Researcher: The target is a bacterial TlpA family protein disulfide reductase, a relative of thioredoxin that handles disulfide bonds. The binder is a 64-residue minibinder.
Target sequence: MKRVANGVLKKLLTCCILTVLLRGTSMPAQSCSTESDPATRTKVGTQMPAFTVTDSDGKTFSLKSQRGKVVVLNFWATWCGPCKYEIPRLEKEIWQRYKSDPNFVMMAIAREQTDKEIVPFQKSSHFSYPIASDPKRSTYGLFAESGIPRSYVVDGDGKILFQTVGYCEGDFDHMKAEIEQALQKPHK
Starting binder: DEDEEDYNEMMRFWEAMEEKRDRYWLERKRNGLDDEDDMEALSRLFYKRMAEYEREMMRRRRRR

Co-folded model of the target and the binder:
């Protein structure tokens, strides 16, 4: 009886452990991973799509012109609820921290909006990182079919180091670590 | 906890709104109603809906 019970208990425990591991990790209620998102067109480890936008000050921003620098790219909109949670952290924990680093560049691109919308919103919302409009989705569409916010960290060779869709605290903290690590590496 | 549950509810509301907005945008584009004024009107509509939701969430939190 004891030997048979131990054998059966071993099988049940092994099966339960394997079943738990295979079904395993419940994600936190806020999943921002892009590796499983069917709307994402980009992949970590690949080259960032080339694009050009004009920022709200009328300056041209081209990803190719940012070679040698760490680029943080953010896709957003004024009507995006989760973007409003992200904006204060982007301002305080990223832009204010790195804006004076000559190897750091940031651009936040508003999908399907114009400067007439996003410039007053930036003023009333009290953030200062660079913004650009993308009224026809021509830039956003290179990266995704749907879903904002989206953030990217890109190295000096134009390779995507990190990407997210949505906002959650854990993914934001990981983005911060990626930026810091990329900025500490020698640039050639 | 309550803050995480509130955020997840907001995310479900937002996802439904974004899907609805995308359908409206496609419809307007197909009908040639996608100039800058039309897009600004669409943005104001969904900004207002998000703001109304956020105000209701704040009222519920105060009552707890």
């Amino acid at each position: 009886m004891k030997r048979v019970a131990n054998g059966v208990l071993k099988k049940l425990l092994t099966c339960c452990i394997l079943t738990v591991l295979l079904r395993g990790t419940s994600m936190p209620a806020q999943s921002c991973s892009t590796e499983s998102d069917p709307a994402t067109r980009t992949k970590v480890g690949t080259q960032m799509p080339a694009f050009t936008v004009t920022d709200s000050d009328g300056k041209t921003f081209s990803l190719k012109s940012q070679r040698g620098k760490v680029v943080v790219l953010n896709f957003w909109a004024t009507w995006c609820g989760p973007c409003k949670y992200e904006i204060p952290r982007l301002e305080k924990e990223i832009w204010q921290r790195y804006k004076s680093d000559p190897n750091f560049v940031m651009m936040a691109i508003a999908r399907e909006q114009t400067d007439k919308e996003i410039v007053p919103f930036q003023k009333s919302s009290h953030f200062s990182y660079p913004i650009a409009s993308d009224p026809k989705r021509s830039t956003y569409g290179l990266f995704a079919e749907s879903g904002i916010p989206r953030s990217y960290v890109v190295d000096g060779d134009g390779k995507i180091l990190f990407q997210t869709v949505g906002y959650c605290e854990g993914d934001f903290d990981h983005m911060k670590a990626e930026i810091e690590q990329a900025l500490q590496k020698p640039h050639k | 906890d309550e803050d995480e549950e509130d955020y997840n509810e907001m995310m479900r509301f937002w996802e439904a709104m974004e899907e609805k907005r995308d359908r409206y945008w496609l419809e307007r584009k197909r009908n040639g109603l996608d100039d800058e004024d039309d897009m600004e009107a669409l943005s104001r509509l969904f900004y207002k809906r998000m703001a109304e939701y956020e105000r209701e969430m704040m009222r519920r939190r105060r009552r707890r």
How does the starting design sit?

Modeller: It is modelled as two helices joined by a short loop, but no placement on the target is trustworthy, so its contacts can't be read. Poses and effects here are all computed from models of the interface; none comes from an experiment.

Researcher: The first mutant carries three edits: E to W at position 18 in helix 1, plus D to N at position 37 and F to I at position 46, both in helix 2. None of the old residues has a contact we can trust. Would this be a gain or a loss for binding to the target?

Modeller: A loss, by prediction, so the starting design remains the baseline. The mutant has no reliable placement either. The contacts can't explain the drop, and three edits at once can't be told apart.

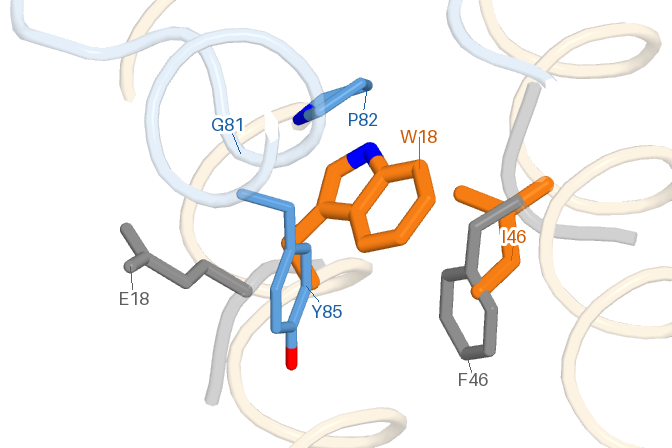
Close-up of E to W at position 18 and F to I at position 46, near target residues G81, P82 and Y85, with the old side chains gray, the new ones orange and the target blue. Here and below, any dashes link polar atoms that lie close in one sampled model; the text follows the consensus of the predictions, so the two can differ.

Researcher: Next, Y to N at position 7, near the start of helix 1. Y7 has no dependable contact to report. How does this edit affect the affinity of the binder for the target?

Modeller: Affinity is predicted to decrease, and the baseline stays put. The edit swaps an aromatic ring for a small polar side chain, but with no reliable pose before or after, I can't say what the ring was doing.

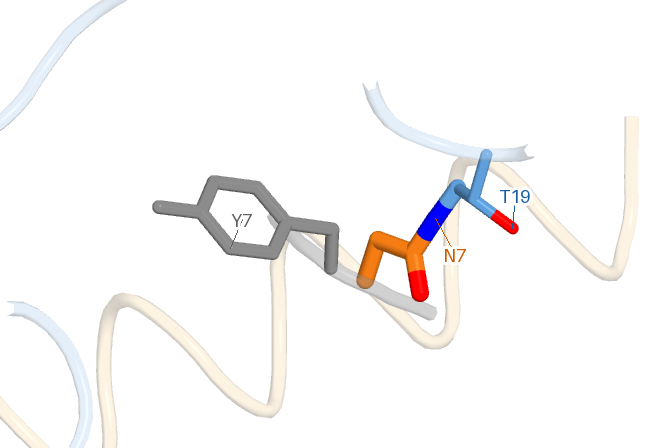
Close-up of Y to N at position 7, with target residue T19.

Researcher: Now the neighbour, N to K at position 8, again with no trusted contact beforehand. Stronger binder, weaker binder, or no change?

Modeller: Stronger binder, by prediction, and this mutant becomes the baseline. It also settles into a pose that can be read. Yet K8 itself has no lasting contact with the target, so the gain isn't explained at the interface. Perhaps a positive charge eases the crowd of acids at this end of the helix.

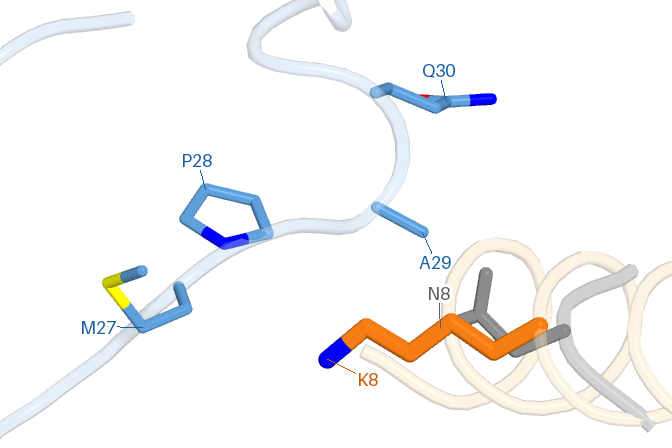
Close-up of N to K at position 8, with target residues M27, P28, A29 and Q30.

Researcher: With a readable pose, E18 shows its role: it forms a salt bridge with the target's R111, hydrogen-bonds to the backbone of G147 and I148, and rests against G147. Would E to R at position 18 be a gain or a loss?

Modeller: A large loss is predicted, and the baseline is unchanged. The reliable pose disappears, so R18 has no contacts to list. The likely reason is charge: an arginine here would face R111 with the same sign, where the glutamate paired with it.

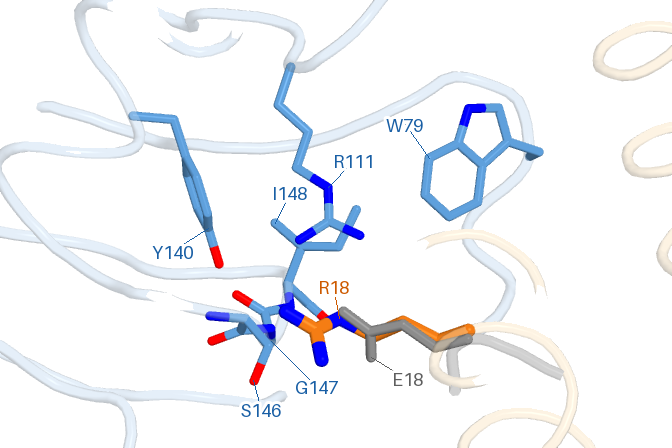
Close-up of E to R at position 18, with the mutant laid onto the earlier pose and target residues W79, R111, Y140, S146, G147 and I148.

Researcher: One turn further along helix 1, R21 lies against the target's W79 and forms a salt bridge with E112. What does R to Y at position 21 do to affinity?

Modeller: Affinity is predicted to increase, by a wide margin, and this mutant is the new baseline. Y21 gives up the salt bridge but lies against both W79 and E112. Elsewhere, Y7 loses its contact with the target's Y167, and the binder's D22 no longer sits close to the like-charged E112. An aromatic ring probably suits the tryptophan surface better than a charged chain does.

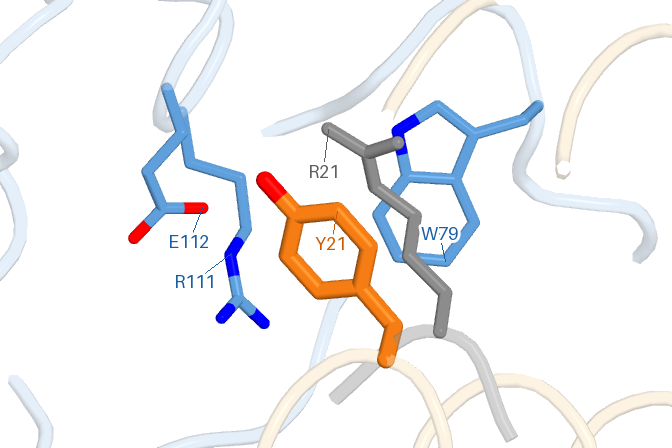
Close-up of R to Y at position 21, with target residues W79, R111 and E112.

Researcher: Three edits together: E to L at position 5, E to T at position 40 and M to E at position 50. E5 has no lasting contact. E40, in helix 2, touches K116 and E117 and forms a salt bridge with K116. M50 sits against G81. Which bin: stronger, weaker or unchanged?

Modeller: Weaker binder, by a wide margin, is the prediction; the baseline holds. L5 still touches nothing lasting. T40 keeps E117, now with a hydrogen bond, but loses K116. E50 gains a salt bridge with K84. W14 moves off W79 and C80 onto G81, M10 loses P82, and E18 picks up W79. Losing the charge pair with K116 may contribute, but the edits can't be separated.

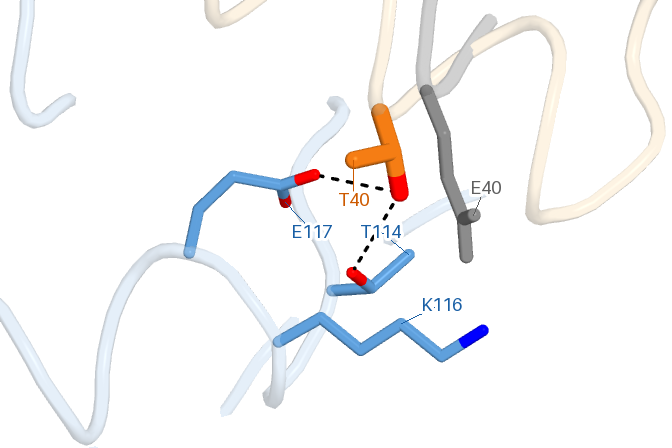
Close-up of E to T at position 40, with target residues T114, K116 and E117.

Researcher: Farther along helix 2, E54 forms a salt bridge with the target's K84. Is E to M at position 54 a gain or a loss?

Modeller: A loss, and a large one, is predicted. The baseline stays, and the mutant has no dependable pose. Methionine carries no charge, so it can't replace the pairing with K84; that is the likely reason.

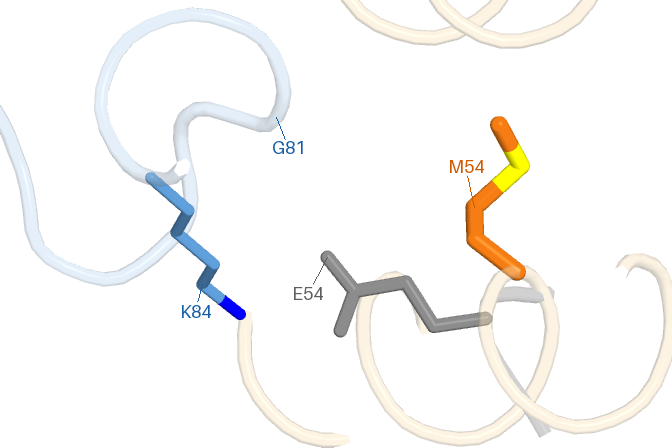
Close-up of E to M at position 54, with the mutant laid onto the earlier pose and target residues G81 and K84.

Researcher: Back to position 40, this time alone: E to A. The baseline's E40 still touches K116 and E117, with its salt bridge to K116. What happens to affinity?

Modeller: Affinity is predicted to drop sharply, so E40 stays in the baseline. The pose is no longer reliable. This mutant isolates the position: the glutamate matters in this background. Alanine is short and uncharged, so it probably can't replace the link to K116.

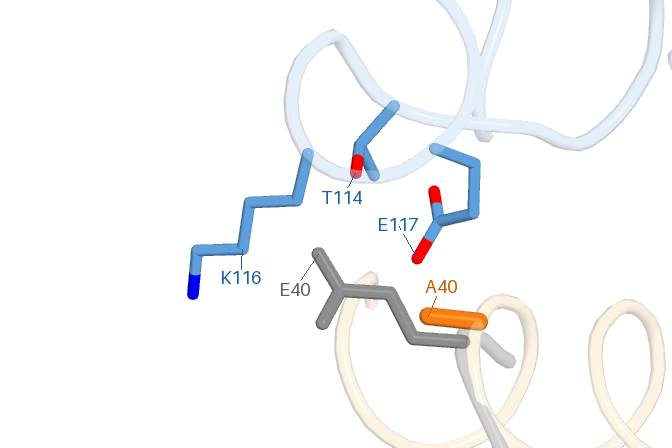
Close-up of E to A at position 40, with target residues T114, K116 and E117.

Researcher: Another triple: E to P at position 5, E to D at position 19 and D to G at position 34. E5 and E19 have no lasting contacts. D34, in the loop, hydrogen-bonds to K136 through its own backbone. Stronger, weaker or no change?

Modeller: Weaker binder, by a large margin, is the prediction, and the baseline stands. No trustworthy pose remains. The lost contacts don't explain the result: two of the residues had none, and the third used its backbone, not its side chain. Nor can the blame be assigned to one edit.

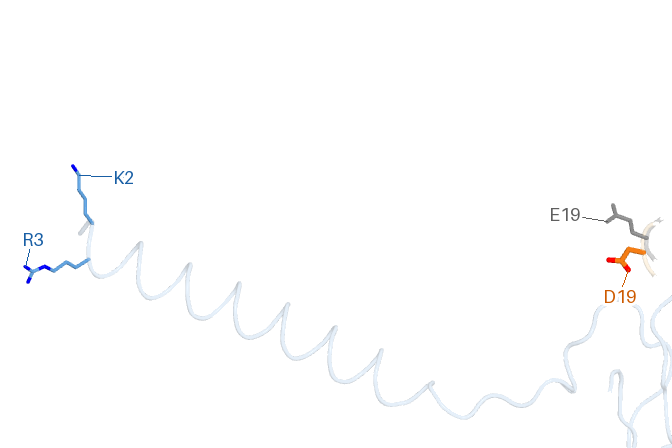
Close-up of E to D at position 19, with target residues K2 and R3.

Researcher: Then E to S at position 18, Y to Q at position 21 and W to R at position 25, all in helix 1. E18 has its salt bridge with R111 and its contacts at G147 and I148; Y21 covers W79 and E112; W25 lies against E112 and R137. Gain or loss?

Modeller: A large loss is predicted; the baseline doesn't move. The pose can't be trusted any more. The edits remove a negative charge facing R111 and two aromatic rings, which probably strips much of this helix's grip, though the shares can't be divided.

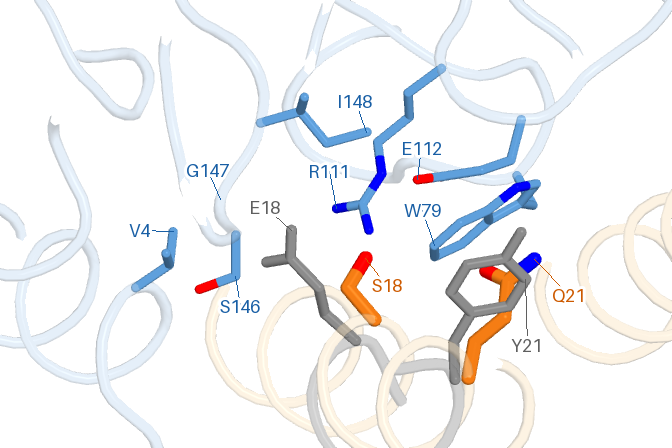
Close-up of E to S at position 18 and Y to Q at position 21, with the mutant laid onto the earlier pose and target residues V4, W79, R111, E112, S146, G147 and I148.

Researcher: W14, also in helix 1, touches W79, C80, P82 and I148. How does W to F at position 14 change affinity?

Modeller: Affinity is predicted to decrease greatly, and W14 stays in the baseline. No reliable pose survives. Phenylalanine is still aromatic but smaller, so it may not fill the tryptophan's place in this particular pose.

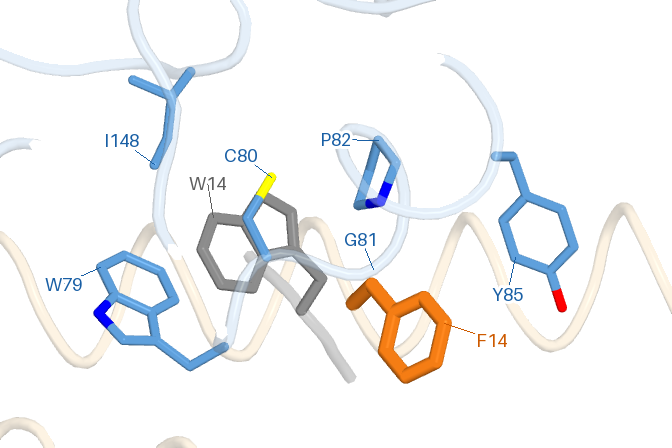
Close-up of W to F at position 14, with target residues W79, C80, G81, P82, Y85 and I148.

Researcher: A milder edit: E to D at position 5, where the glutamate has no lasting contact. Which bin?

Modeller: No change, by prediction, so the baseline is kept as it is. D5 has no lasting contact either. The charge is the same and the side chain only slightly shorter, which fits the flat result.

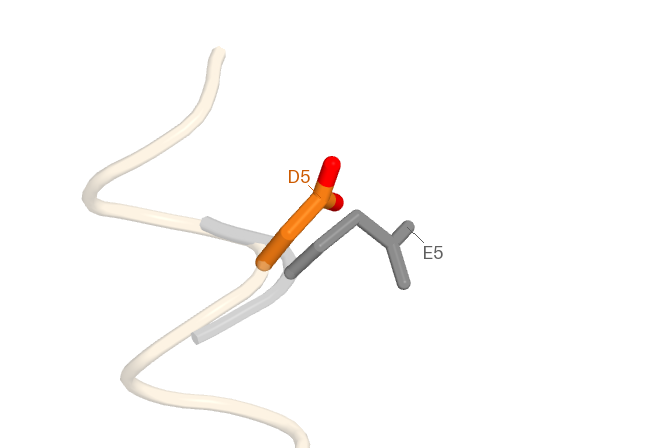
Close-up of E to D at position 5, with the old binder laid onto the new pose and no target residue near enough to be drawn.

Researcher: Three edits in helix 2: S to N at position 43, Y to R at position 47 and M to L at position 50. S43 touches Q113 and hydrogen-bonds to E117. Y47 lies against T78, W79 and F121. M50 meets G81. Gain or loss?

Modeller: A gain is predicted, and this mutant becomes the baseline. N43 hydrogen-bonds to W79, E117 and the backbone of E112. R47 hydrogen-bonds to T78, lies along W79 and forms a salt bridge with E117. L50 reaches W79 as well as G81. The binder also resettles: W14 trades W79 for G81 and Y85, M17 moves onto W79, and M10 and M11 leave P82. Pairing R47 with the acidic E117 probably helps, but the three edits share the credit.

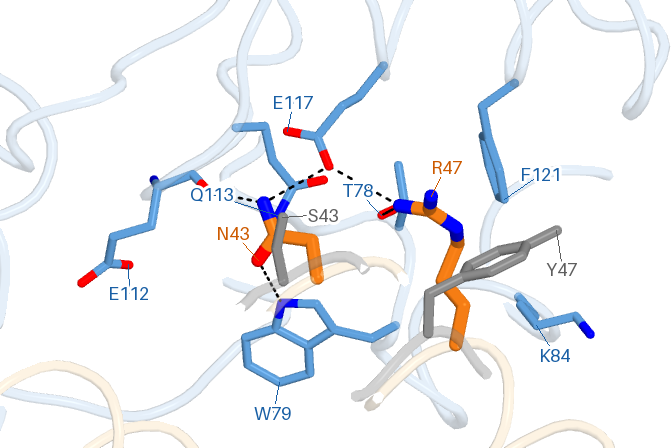
Close-up of S to N at position 43 and Y to R at position 47, with target residues T78, W79, K84, E112, Q113, E117 and F121.

Researcher: On this new baseline, M to L at position 17, E to F at position 18 and Y to L at position 21. M17 touches W79. E18 keeps R111, G147 and I148 and now meets W79 too. Y21 lies on W79 and E112. What is the effect on affinity?

Modeller: Affinity is predicted to fall steeply, and the baseline remains. The pose is lost. F18 has no charge to offer R111, a likely part of the problem, but the bundle hides how much each edit costs.

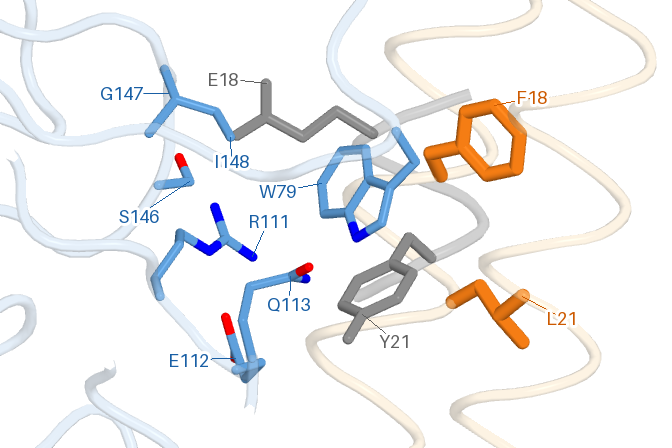
Close-up of E to F at position 18 and Y to L at position 21, with the mutant laid onto the earlier pose and target residues W79, R111, E112, Q113, S146, G147 and I148.

Researcher: Next, Y to W at position 7, Y to I at position 21 and R to L at position 47. Y7 only grazes Y167. Y21 covers W79 and E112. R47 has T78, W79 and its salt bridge with E117. Stronger, weaker or no change?

Modeller: Weaker binder, by a wide margin, is the prediction; the baseline stays. This time the pose is readable, though moved. W7 gains Q30, Y85 and Y167, W25 hydrogen-bonds to E112, and N43 reaches Q113. But I21 and L47 each keep only W79. Leucine can't pair with E117, which may be part of why the extra contacts don't make up the difference.

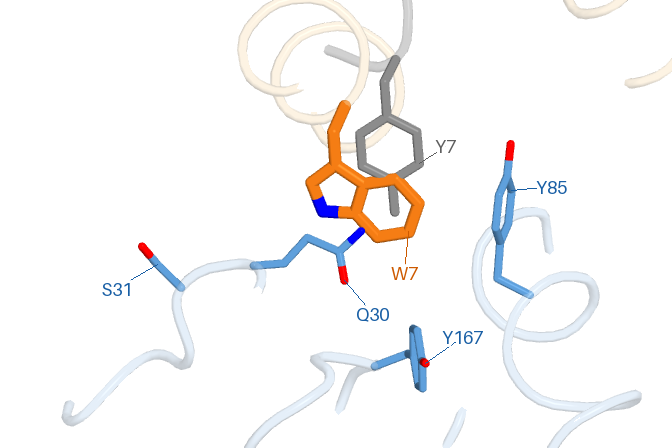
Close-up of Y to W at position 7, with target residues Q30, S31, Y85 and Y167.

Researcher: And Y to L at position 7, N to G at position 43 and L to I at position 50? Y7 still grazes Y167, N43 has its hydrogen bonds to W79, E117 and the backbone of E112, and L50 touches W79 and G81. Gain or loss?

Modeller: A large loss is predicted, with no change of baseline. There is no dependable pose. Glycine has no side chain to replace the asparagine's hydrogen bonds, a probable factor, though the other two edits may matter as well.

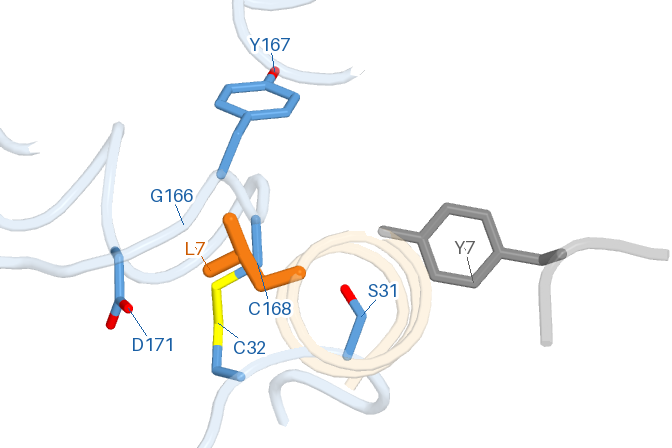
Close-up of Y to L at position 7, with the mutant laid onto the earlier pose and target residues S31, C32, G166, Y167, C168 and D171.

Researcher: Position 14 again, in company: W to F at position 14, L to A at position 26 and N to Q at position 31. W14 now touches G81, P82 and Y85; L26 and N31 have no lasting contacts. How does affinity respond?

Modeller: Affinity is predicted to increase, and this mutant becomes the baseline. F14 keeps all three of the tryptophan's partners, while A26 and Q31 still touch nothing lasting. The binder shifts a little, and M17 loses W79. The contacts don't explain the gain, and no single edit can claim it. The smaller ring may simply be enough in this pose.

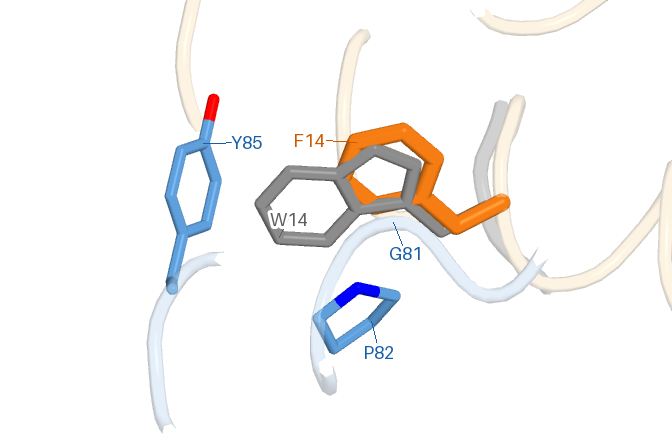
Close-up of W to F at position 14, with target residues G81, P82 and Y85.

Researcher: Which design ends up on top?

Modeller: That last mutant. It is predicted to be a far stronger binder than the starting design, and its modelled interface is confident.
Final binder: DEDEEDYKEMMRFFEAMEEKYDRYWAERKRQGLDDEDDMEALNRLFRKRLAEYEREMMRRRRRR

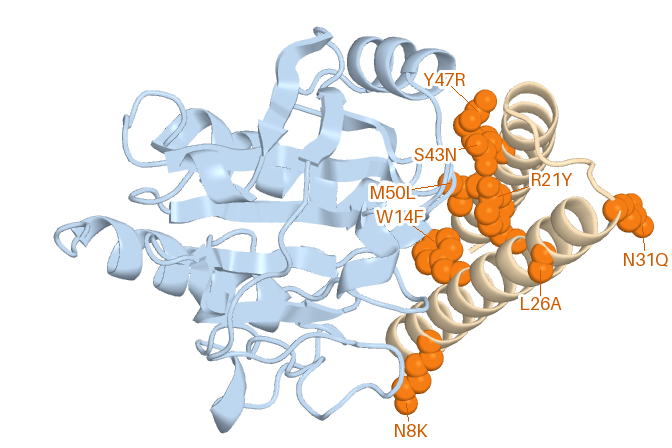
The whole final complex, with the target pale blue, the binder pale orange and the side chains that differ from the start shown as orange spheres.

Researcher: So what does this target want from a binder?

Modeller: The predictions favor two helices gathered around W79, with charges matched at the edges. In helix 1, position 18 wants an acid for R111. Arginine fails there on its own, and tryptophan, serine and phenylalanine all sit in losing bundles. Position 21 favors tyrosine against W79 and E112: it beats arginine in a clean comparison, while glutamine, leucine and isoleucine appear only in bundles that lose.

Researcher: And helix 2?

Modeller: Keep glutamate at 54 for K84, and at 40, where alanine alone is costly. The reason at 40 is less settled, since the final pose shows E40 near T114 and E117 rather than paired with K116. Asparagine at 43, arginine at 47 and leucine at 50 make a good set around W79, G81, E112 and E117, but they arrived together, so their separate worth is unknown.

Researcher: Where is more caution needed?

Modeller: Position 14 wants an aromatic ring, but the better size seems to depend on the pose: phenylalanine loses alone in one background and gains in company in another. Tyrosine at 7 is worth keeping, though its contacts are slight and don't say why. Lysine at 8 helps without touching the target, and position 5 tolerates aspartate. Above all, avoid positive charge facing R111, and avoid uncharged side chains where K84 needs an acid.